Mutating a minibinder against a DUF1643 domain-containing protein

The target is a DUF1643 domain-containing protein from Burkholderiales, possibly a single domain of it.

Target sequence: MNVMHAQSTMVRSANVSPCGQYLWSFSRTWDGRPRLLVVMFNPPTADHATDDPTILQLCAIASHNGFGGIVVVHGIPLCSRYLGDAIEMTRHAITGRKKDARMLQQNLEVIAAEVRRSGAVLIAWGALARKCPEWFEQVLDTIRSSLPDCATLYCVEKTATGYPMHPMAKGIKSVPKTAALQVW

Starting binder: MSKKERLRAALEALTEEQKEGLYYFGGNQGIEDWFDGLEKSDDLDAAIAEFREWAEEAAAERGNFSPEERRFFSEGFRQRAEEWLEDLR

Predicted structure:
């Protein structure tokens, strides 16, 4: 599917906190086939209505694998221009900062709810999860415990250190728009 | 030169346009997978050459960014690369 064509026919949505600091989920739908749930590391940094290269790549991969849309959730829901803020949120939650812990727990509930109504889940948060390893293990545990019996957990590939590869990965193991989903 | 020194030199040789493009296309997450691949490569010369080739493509294919976007993308890349190099074992 041509990326420009998909953009022109695509229905977009986003579920943002009232204060605007947290993106709980967003979606892109281009036809009536089922949607692929995608779990990433943290939200895109800019306008959630704009399709950046990562979102376009996810749409291409999903379409190639027989899906008519994507729903995207994130291990860390904090919208920030700085990666350090997202990472520190998980650390602050561990040290007892109540707001960070509450928002991360609410985010796990969003992930669980989306997983429960999905037939297919793609994890693709990349090797960056090594900065928050206990947190992403908890995210993975939430996904596994919420996964319906008829649903499958996928990745596109594993990174050199065993993380679910990000869709924009390049180099020795690049991810093409025609990547086949593999069982995790 | 040590592996860490060779990787630092490769990252420091990038132009601002290359940093902008790499961050725009990879974001925090995709860049981390590239760094993971570089760190674990059994042929470092080949891995660096492939990374440089991608950096050139990323620079050439980046969009028309505002000055603020350009600064954000290049600073995002620089900050992430410094953190990765500090953590390199």
């Amino acid at each position: 599917m041509n990326v420009m064509h998909a953009q022109s026919t695509m229905v977009r949505s986003a579920n943002v906190s009232p204060c605007g600091q947290y993106l709980w989920s967003f979606s892109r739908t281009w036809d009536g086939r089922p949607r692929l749930l995608v779990v990433m590391f943290n939200p895109p940094t800019a306008d959630h209505a704009t399709d950046d290269p990562t979102i376009l790549q996810l749409c291409a991969i999903a379409s190639h694998n027989g899906f008519g849309g994507i729903v995207v959730v994130h291990g860390i829901p904090l919208c920030s221009r700085y990666l350090g803020d997202a990472i520190e949120m998980t650390r602050h939650a561990i040290t007892g900062r109540k707001k960070d812990a509450r928002m991360l727990q609410q985010n796990l509930e969003v992930i669980a709810a989306e997983v429960r109504r999905s037939g297919a889940v793609l994890i693709a948060w990349g090797a960056l999860a090594r900065k928050c390893p206990e947190w992403f293990e908890q995210v993975l545990d939430t996904i596994r415990s919420s996964l319906p019996d008829c649903a499958t957990l996928y990745c596109v590939e594993k990174t050199a250190t065993g993380y679910p590869m990000h869709p924009m990965a390049k180099g020795i193991k690049s991810v093409p728009k025609t990547a086949a989903l593999q069982v995790w | 030169m040590s592996k860490k020194e060779r990787l630092r030199a490769a990252l420091e040789a990038l132009t601002e346009e290359q940093k902008e493009g790499l961050y725009y296309f990879g974001g925090n997450q995709g860049i981390e997978d590239w760094f993971d691949g570089l760190e674990k490569s059994d042929d470092l010369d080949a891995a660096i050459a492939e990374f440089r080739e991608w950096a050139e493509e990323a620079a050439a294919e980046r969009g028309n960014f505002s000055p603020e976007e350009r600064r954000f993308f290049s600073e995002g890349f620089r900050q992430r690369a410094e953190e990765w190099l500090e953590d390199l074992r």

All structures and binding effects here are computed predictions, not laboratory measurements.

Trial 1. Two binder mutations, D to N at position 36 in helix 3 and E to A at position 50 in helix 4, score below the starting design. D36 hydrogen-bonds to the target's T159, A160 and T161, and E50 to the backbone of target I172. The variant has no reliable pose, and either lost carboxylate could be responsible.

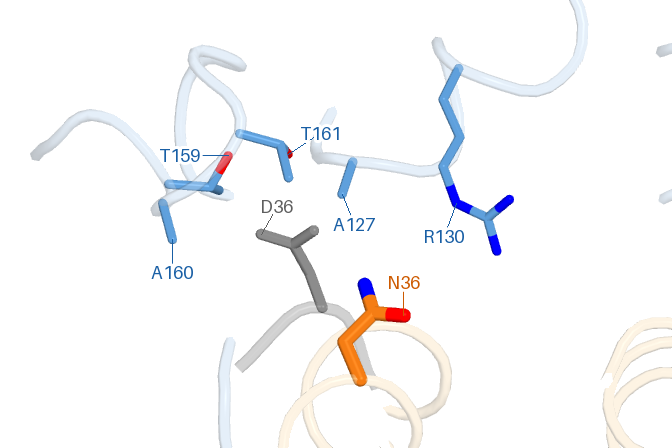
D to N at binder position 36 near target T159, A160 and T161, with the old side chain gray, the new one orange and target residues blue. Here and below, any dashes link polar atoms that lie close in one sampled model; the discussion ignores those that don't recur across predictions.

Trial 2. With D to E at position 36 alone, predicted affinity rises sharply. E36 keeps the hydrogen bonds to the target's T159–T161 loop and now rests against A160. The extra methylene may let the carboxylate reach that loop with the helix better seated: binder F25 and E57 also gain contact with target I172, although a salt bridge from binder D87 to target K131 disappears. This variant becomes the incumbent.

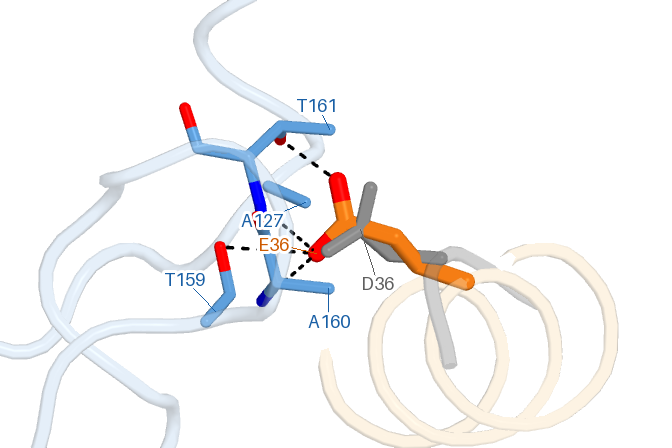
D to E at position 36, with target A127, T159, A160 and T161.

Trial 3. Q to L at position 29 and E to Y at position 36, both in helix 3, score far below the incumbent. Q29 lies against target F41, L128 and H166 and hydrogen-bonds to the N42 backbone. Leucine cannot make that bond, and tyrosine puts a bulky ring where E36 held the threonine loop. No dependable pose emerges, and the two effects cannot be separated.

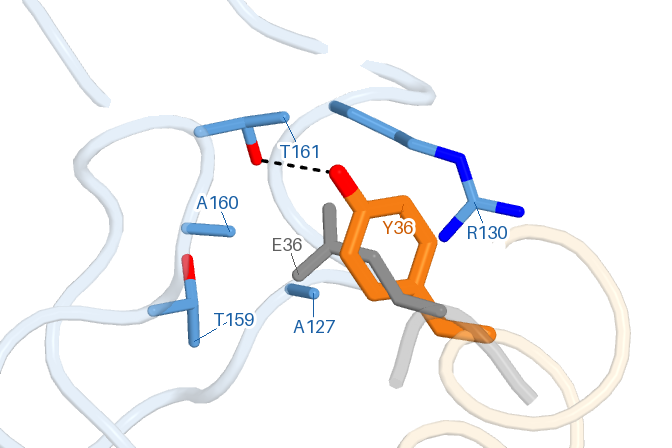
E to Y at position 36, with target A127, R130 and T159–T161.

Trial 4. W to R at position 34 in helix 3 is expected to hurt badly. W34 hydrogen-bonds to the backbone of target M168 and covers A169 and I172. A flexible cation is probably a poor substitute for a rigid ring on these nonpolar residues, though the model cannot place the variant with confidence.

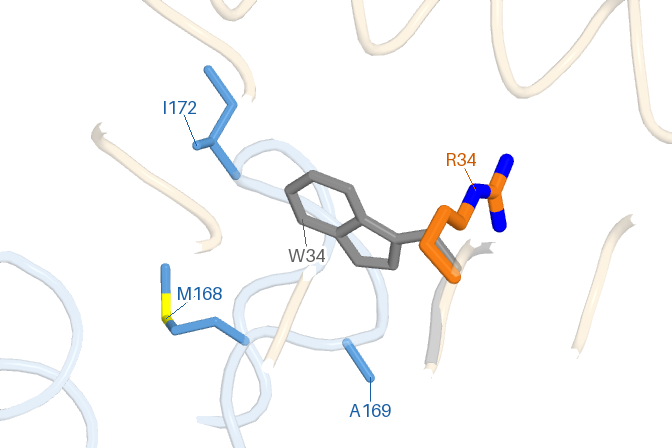
W to R at position 34, with target M168, A169 and I172.

Trial 5. Predicted affinity rises with Q to E at position 29. Glutamate keeps the contacts with target F41, L128 and H166 but drops the hydrogen bond to the N42 backbone, while binder E36 gains packing against target A127, R130 and T159. An acid may suit a site rich in basic residues, though no new salt bridge appears at position 29. The incumbent now carries E29 and E36.

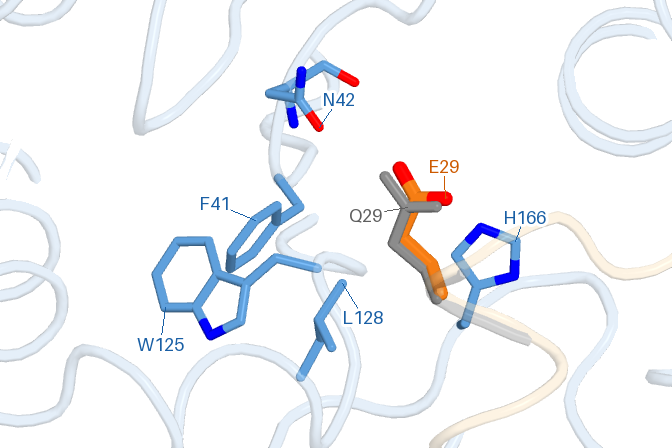
Q to E at position 29, with target F41, N42, W125, L128 and H166.

Trial 6. Pairing E to L at position 61 in helix 4 with F to A at position 72 in helix 5 makes predicted affinity fall steeply. In the incumbent, E61 touches target I172 and F72 lies against target R81 and Y82. Alanine removes a ring well suited to arginine and tyrosine neighbours, but with two mutations and no trustworthy pose, the cause stays open.

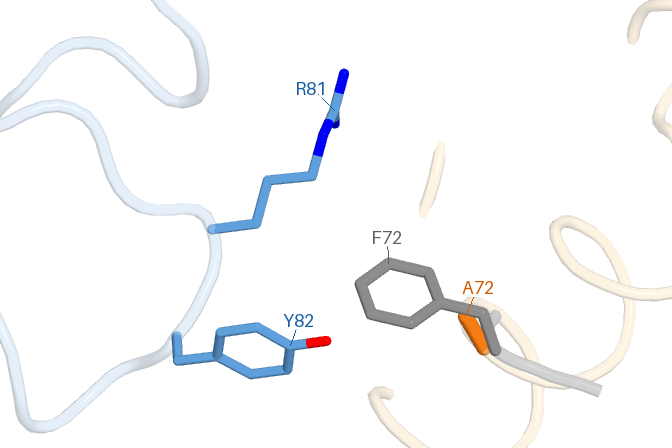
F to A at position 72, with target R81 and Y82.

Trial 7. N to L at position 28 in helix 3 scores far below the incumbent. N28 hydrogen-bonds to the backbone of target R81, whereas leucine packs against R81, Y82, L83 and L128. Binder E29 even gains a bond to the target's F41 backbone. The added contacts apparently do not repay the lost bond, perhaps because a backbone polar group is covered without a partner.

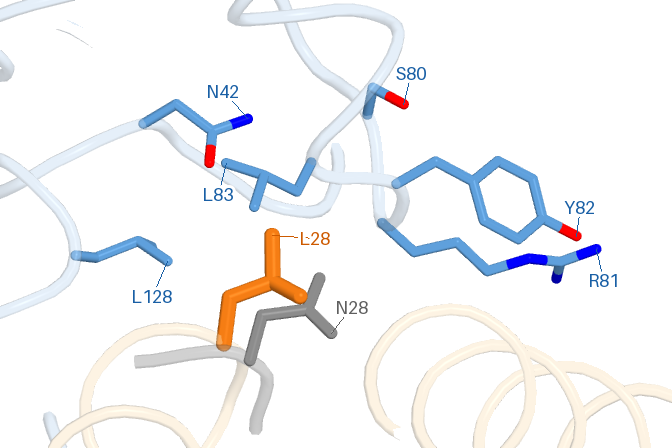
N to L at position 28, with target N42, S80–L83 and L128.

Trial 8. E to L at position 36 is expected to hurt greatly. All the glutamate's hydrogen bonds to target T159, A160 and T161 vanish, leaving leucine touching only T161, and binder K40 loses its contact with that threonine. This single mutation suggests that the loop's hydroxyls and backbone need a polar partner.

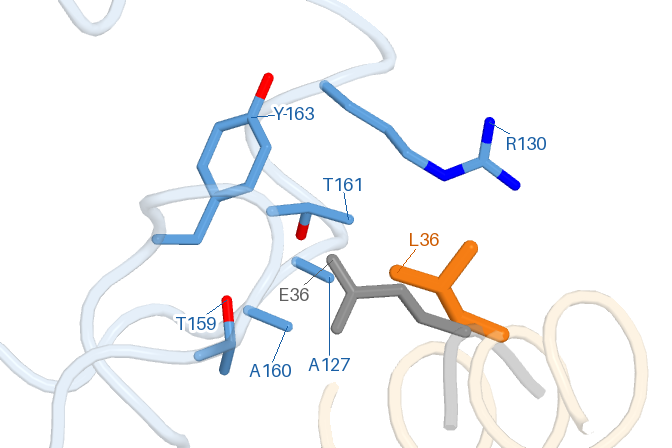
E to L at position 36, with target A127, R130, T159–T161 and Y163.

Trial 9. W to R at position 34, now on the incumbent containing E29, sends predicted affinity far down. Tryptophan here bonds to the backbone of target M168 and A169 and packs against A169 and G171. Arginine shifts both its bonds and its packing to A169 and K170, and binder W54 loses its packing against K170. Backbone bonds alone seem not to replace the ring, and a positive charge beside lysine may add a cost.

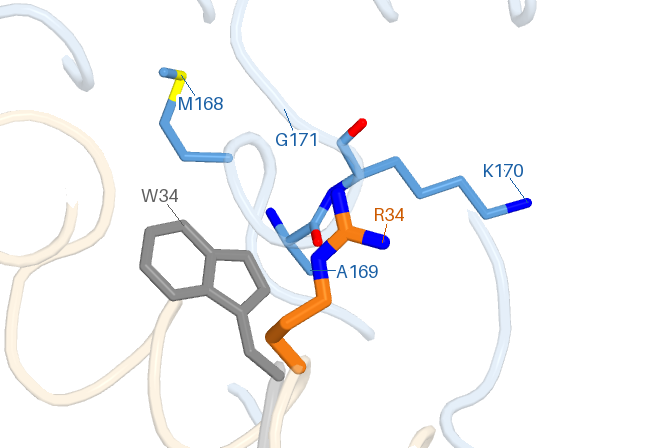
W to R at position 34, with target M168–G171.

Trial 10. The combination of E to D at position 36 and F to Q at position 72 scores far below the incumbent. Aspartate forms a salt bridge with target R130 and still bonds to A160 and T161, but no longer to T159. Glutamine keeps contact with target R81 and loses Y82. The result agrees with the preference for glutamate in trial 2, though losing the ring may also contribute.

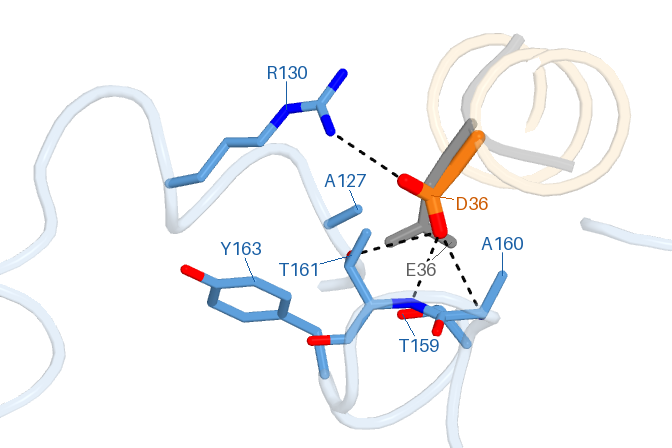
E to D at position 36, with target A127, R130, T159–T161 and Y163.

Trial 11. W to F at position 54 in helix 4 leaves predicted affinity about the same. Phenylalanine still packs against target K170 and G171 but lacks tryptophan's hydrogen bond to the K170 backbone. That bond seems dispensable, unless a new salt bridge from binder E61 to target K173 compensates. The incumbent keeps W54.

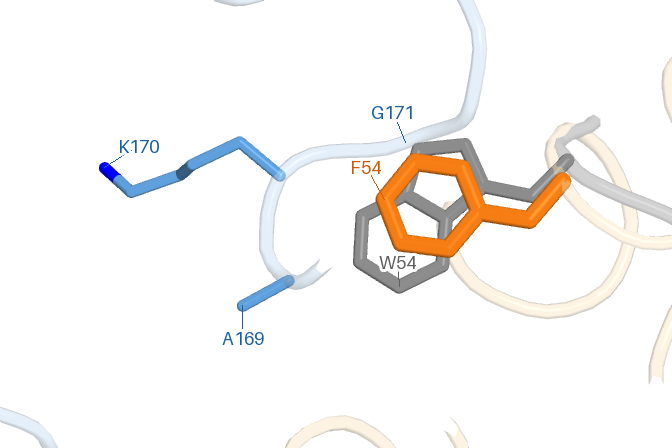
W to F at position 54, with target A169, K170 and G171.

Trial 12. Predicted affinity falls heavily after A to M at position 58 in helix 4. Alanine only grazes target I172, and methionine packs against it. However, binder W34 loses its bond to the target's M168 backbone and binder W54 its packing against target K170. The larger side chain may nudge this loop away from both tryptophans.

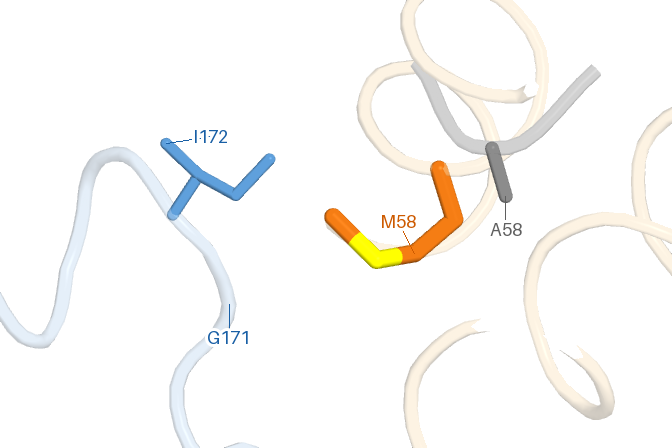
A to M at position 58, with target G171 and I172.

Trial 13. Together, E to K at position 32 in helix 3 and E to K at position 61 are expected to hurt severely. E32 lies against target A127 and L128 and forms a salt bridge with R130, while E61 touches target I172, next to K173. Both lysines could face repulsion, but the variant's pose is uncertain and neither mutation is tested alone.

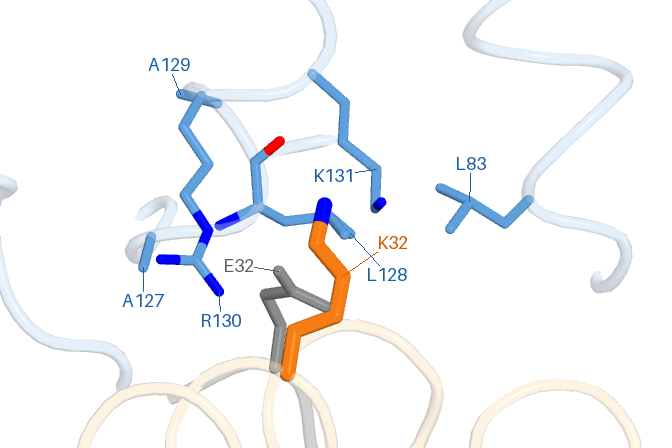
E to K at position 32, laid onto the earlier design's pose, with target L83 and A127–K131.

Trial 14. Y to R at position 24 in helix 2 scores far below the incumbent. Y24 rests on target P53, and aromatic rings stack favorably on proline. Losing that pairing is a plausible cause, although the arginine variant yields no credible pose to check.

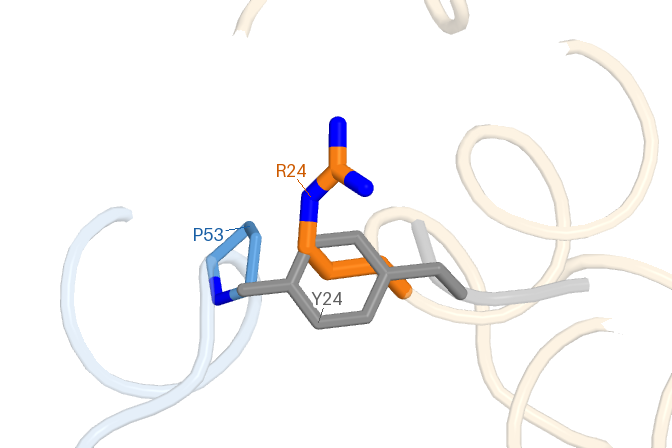
Y to R at position 24, with target P53.

Trial 15. With E to F at position 57 in helix 4, predicted affinity falls a long way. Both side chains pack against target I172. Binder W54 gains contact with that isoleucine, but binder F25 loses it, and binder E36 no longer packs against target A127 and R130. The ring may shift the interface, or the lost negative charge may matter near the target's lysines.

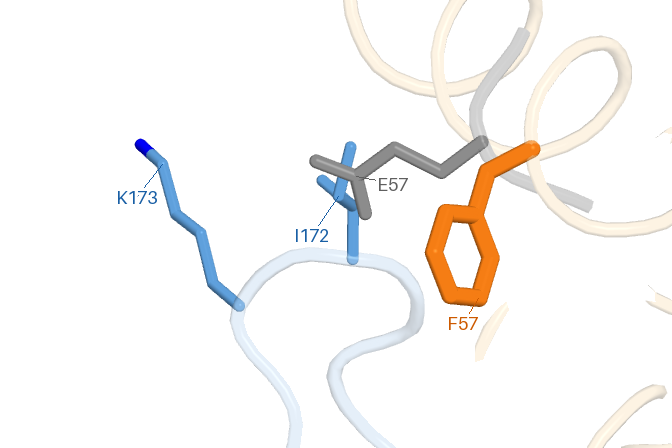
E to F at position 57, with target I172 and K173.

Trial 16. G to Y at position 37 in helix 3, together with G to T at position 76 in helix 5, scores above the incumbent. Neither position touches the target consistently before or after, and binder E36 loses its packing against target T159, so the contacts do not explain the gain. Replacing flexible glycines may steady the helices, but neither mutation can be credited alone. Both join the incumbent.

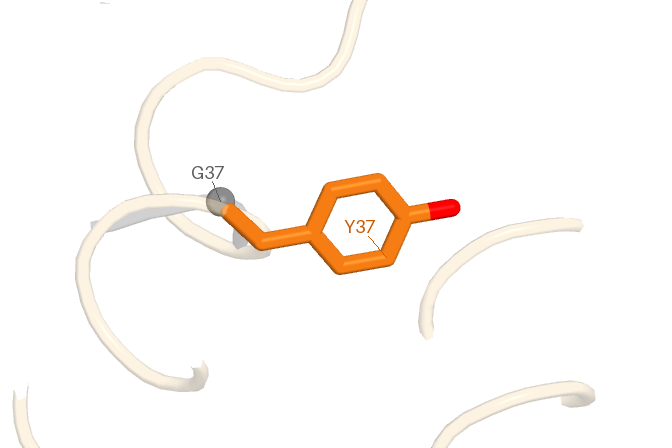
G to Y at position 37, with no target residue close enough to draw.

Trial 17. G to A at position 26 in helix 2, combined with E to W at position 36, is expected to hurt a great deal. Alanine, like glycine, only brushes target H166 and M168. Tryptophan keeps the packing against target A127, R130 and T161 and a hydrogen bond to T161, but loses the bonds to T159 and the loop backbone. That loss is the likelier cause, given trial 8, though A26 may contribute.

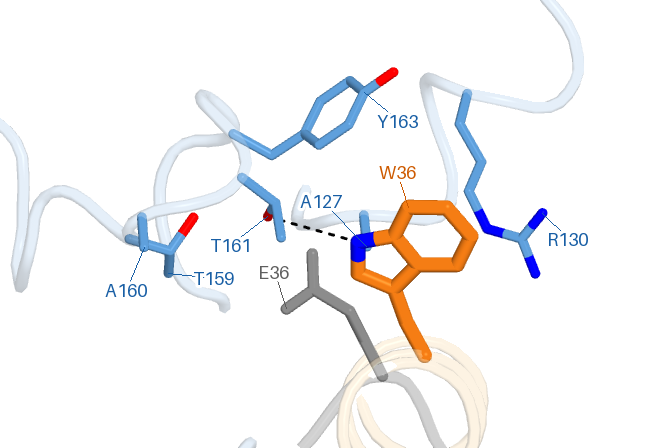
E to W at position 36, with target A127, R130, T159–T161 and Y163.

Trial 18. K to E at position 40 in helix 3 scores about level with the incumbent. Either side chain packs against target A160 and T161, suggesting that charge matters little here. Binder W34 and Y37 gain contact with target K170, while W34 loses its hold on M168 and A169. K40 stays.

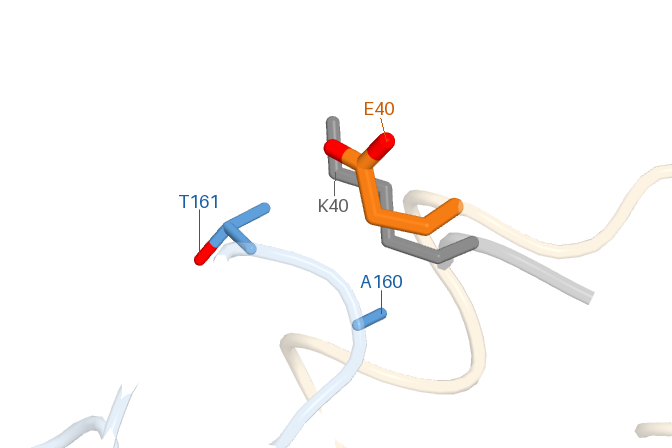
K to E at position 40, with target A160 and T161.

The best design is the incumbent from trial 16, carrying Q to E at position 29, D to E at position 36, G to Y at position 37 and G to T at position 76. It scores far above the start, and its interface is predicted with confidence.

Final binder: MSKKERLRAALEALTEEQKEGLYYFGGNEGIEDWFEYLEKSDDLDAAIAEFREWAEEAAAERGNFSPEERRFFSETFRQRAEEWLEDLR

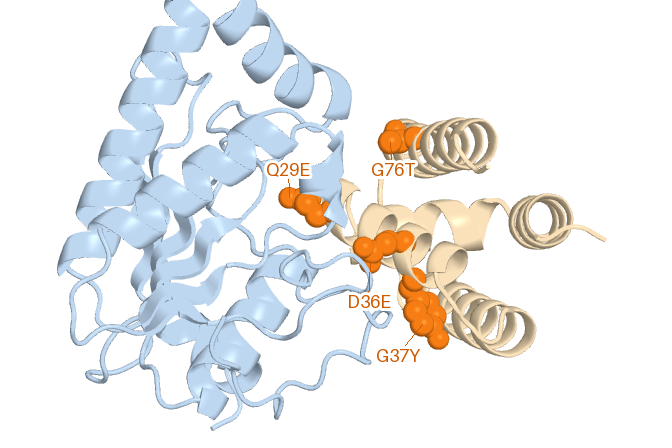
The final complex, with the target pale blue, the binder pale orange and side chains that differ from the start as orange spheres.

The predictions favor an interface centred on binder helix 3. Position 36 does best as glutamate, hydrogen-bonding to the target's T159–T161 loop. Position 29 prefers glutamate to glutamine beside target F41, L128 and H166, and position 28 favors an amide that bonds to the target's R81 backbone. Binder D33 bonds to the backbone of target A127 and H166, and binder E32, E39, E61 and E69 pair with target R130, K173 and R81, though none of these binder residues is tested alone.

Around this polar centre, the predictions favor aromatic rings: binder Y24 on target P53, W34 along target M168 and A169, and W or F at position 54 against target K170 and G171. Binder F72 on target R81 and Y82 probably belongs with them. Position 40 accepts either charge, and replacing the glycines at 37 and 76 is expected to help as a pair. The models argue against leucine at 28 or 36, arginine at 24 or 34, lysines at 32 and 61 together, and bulky nonpolar residues at 57 or 58, even where these add contacts.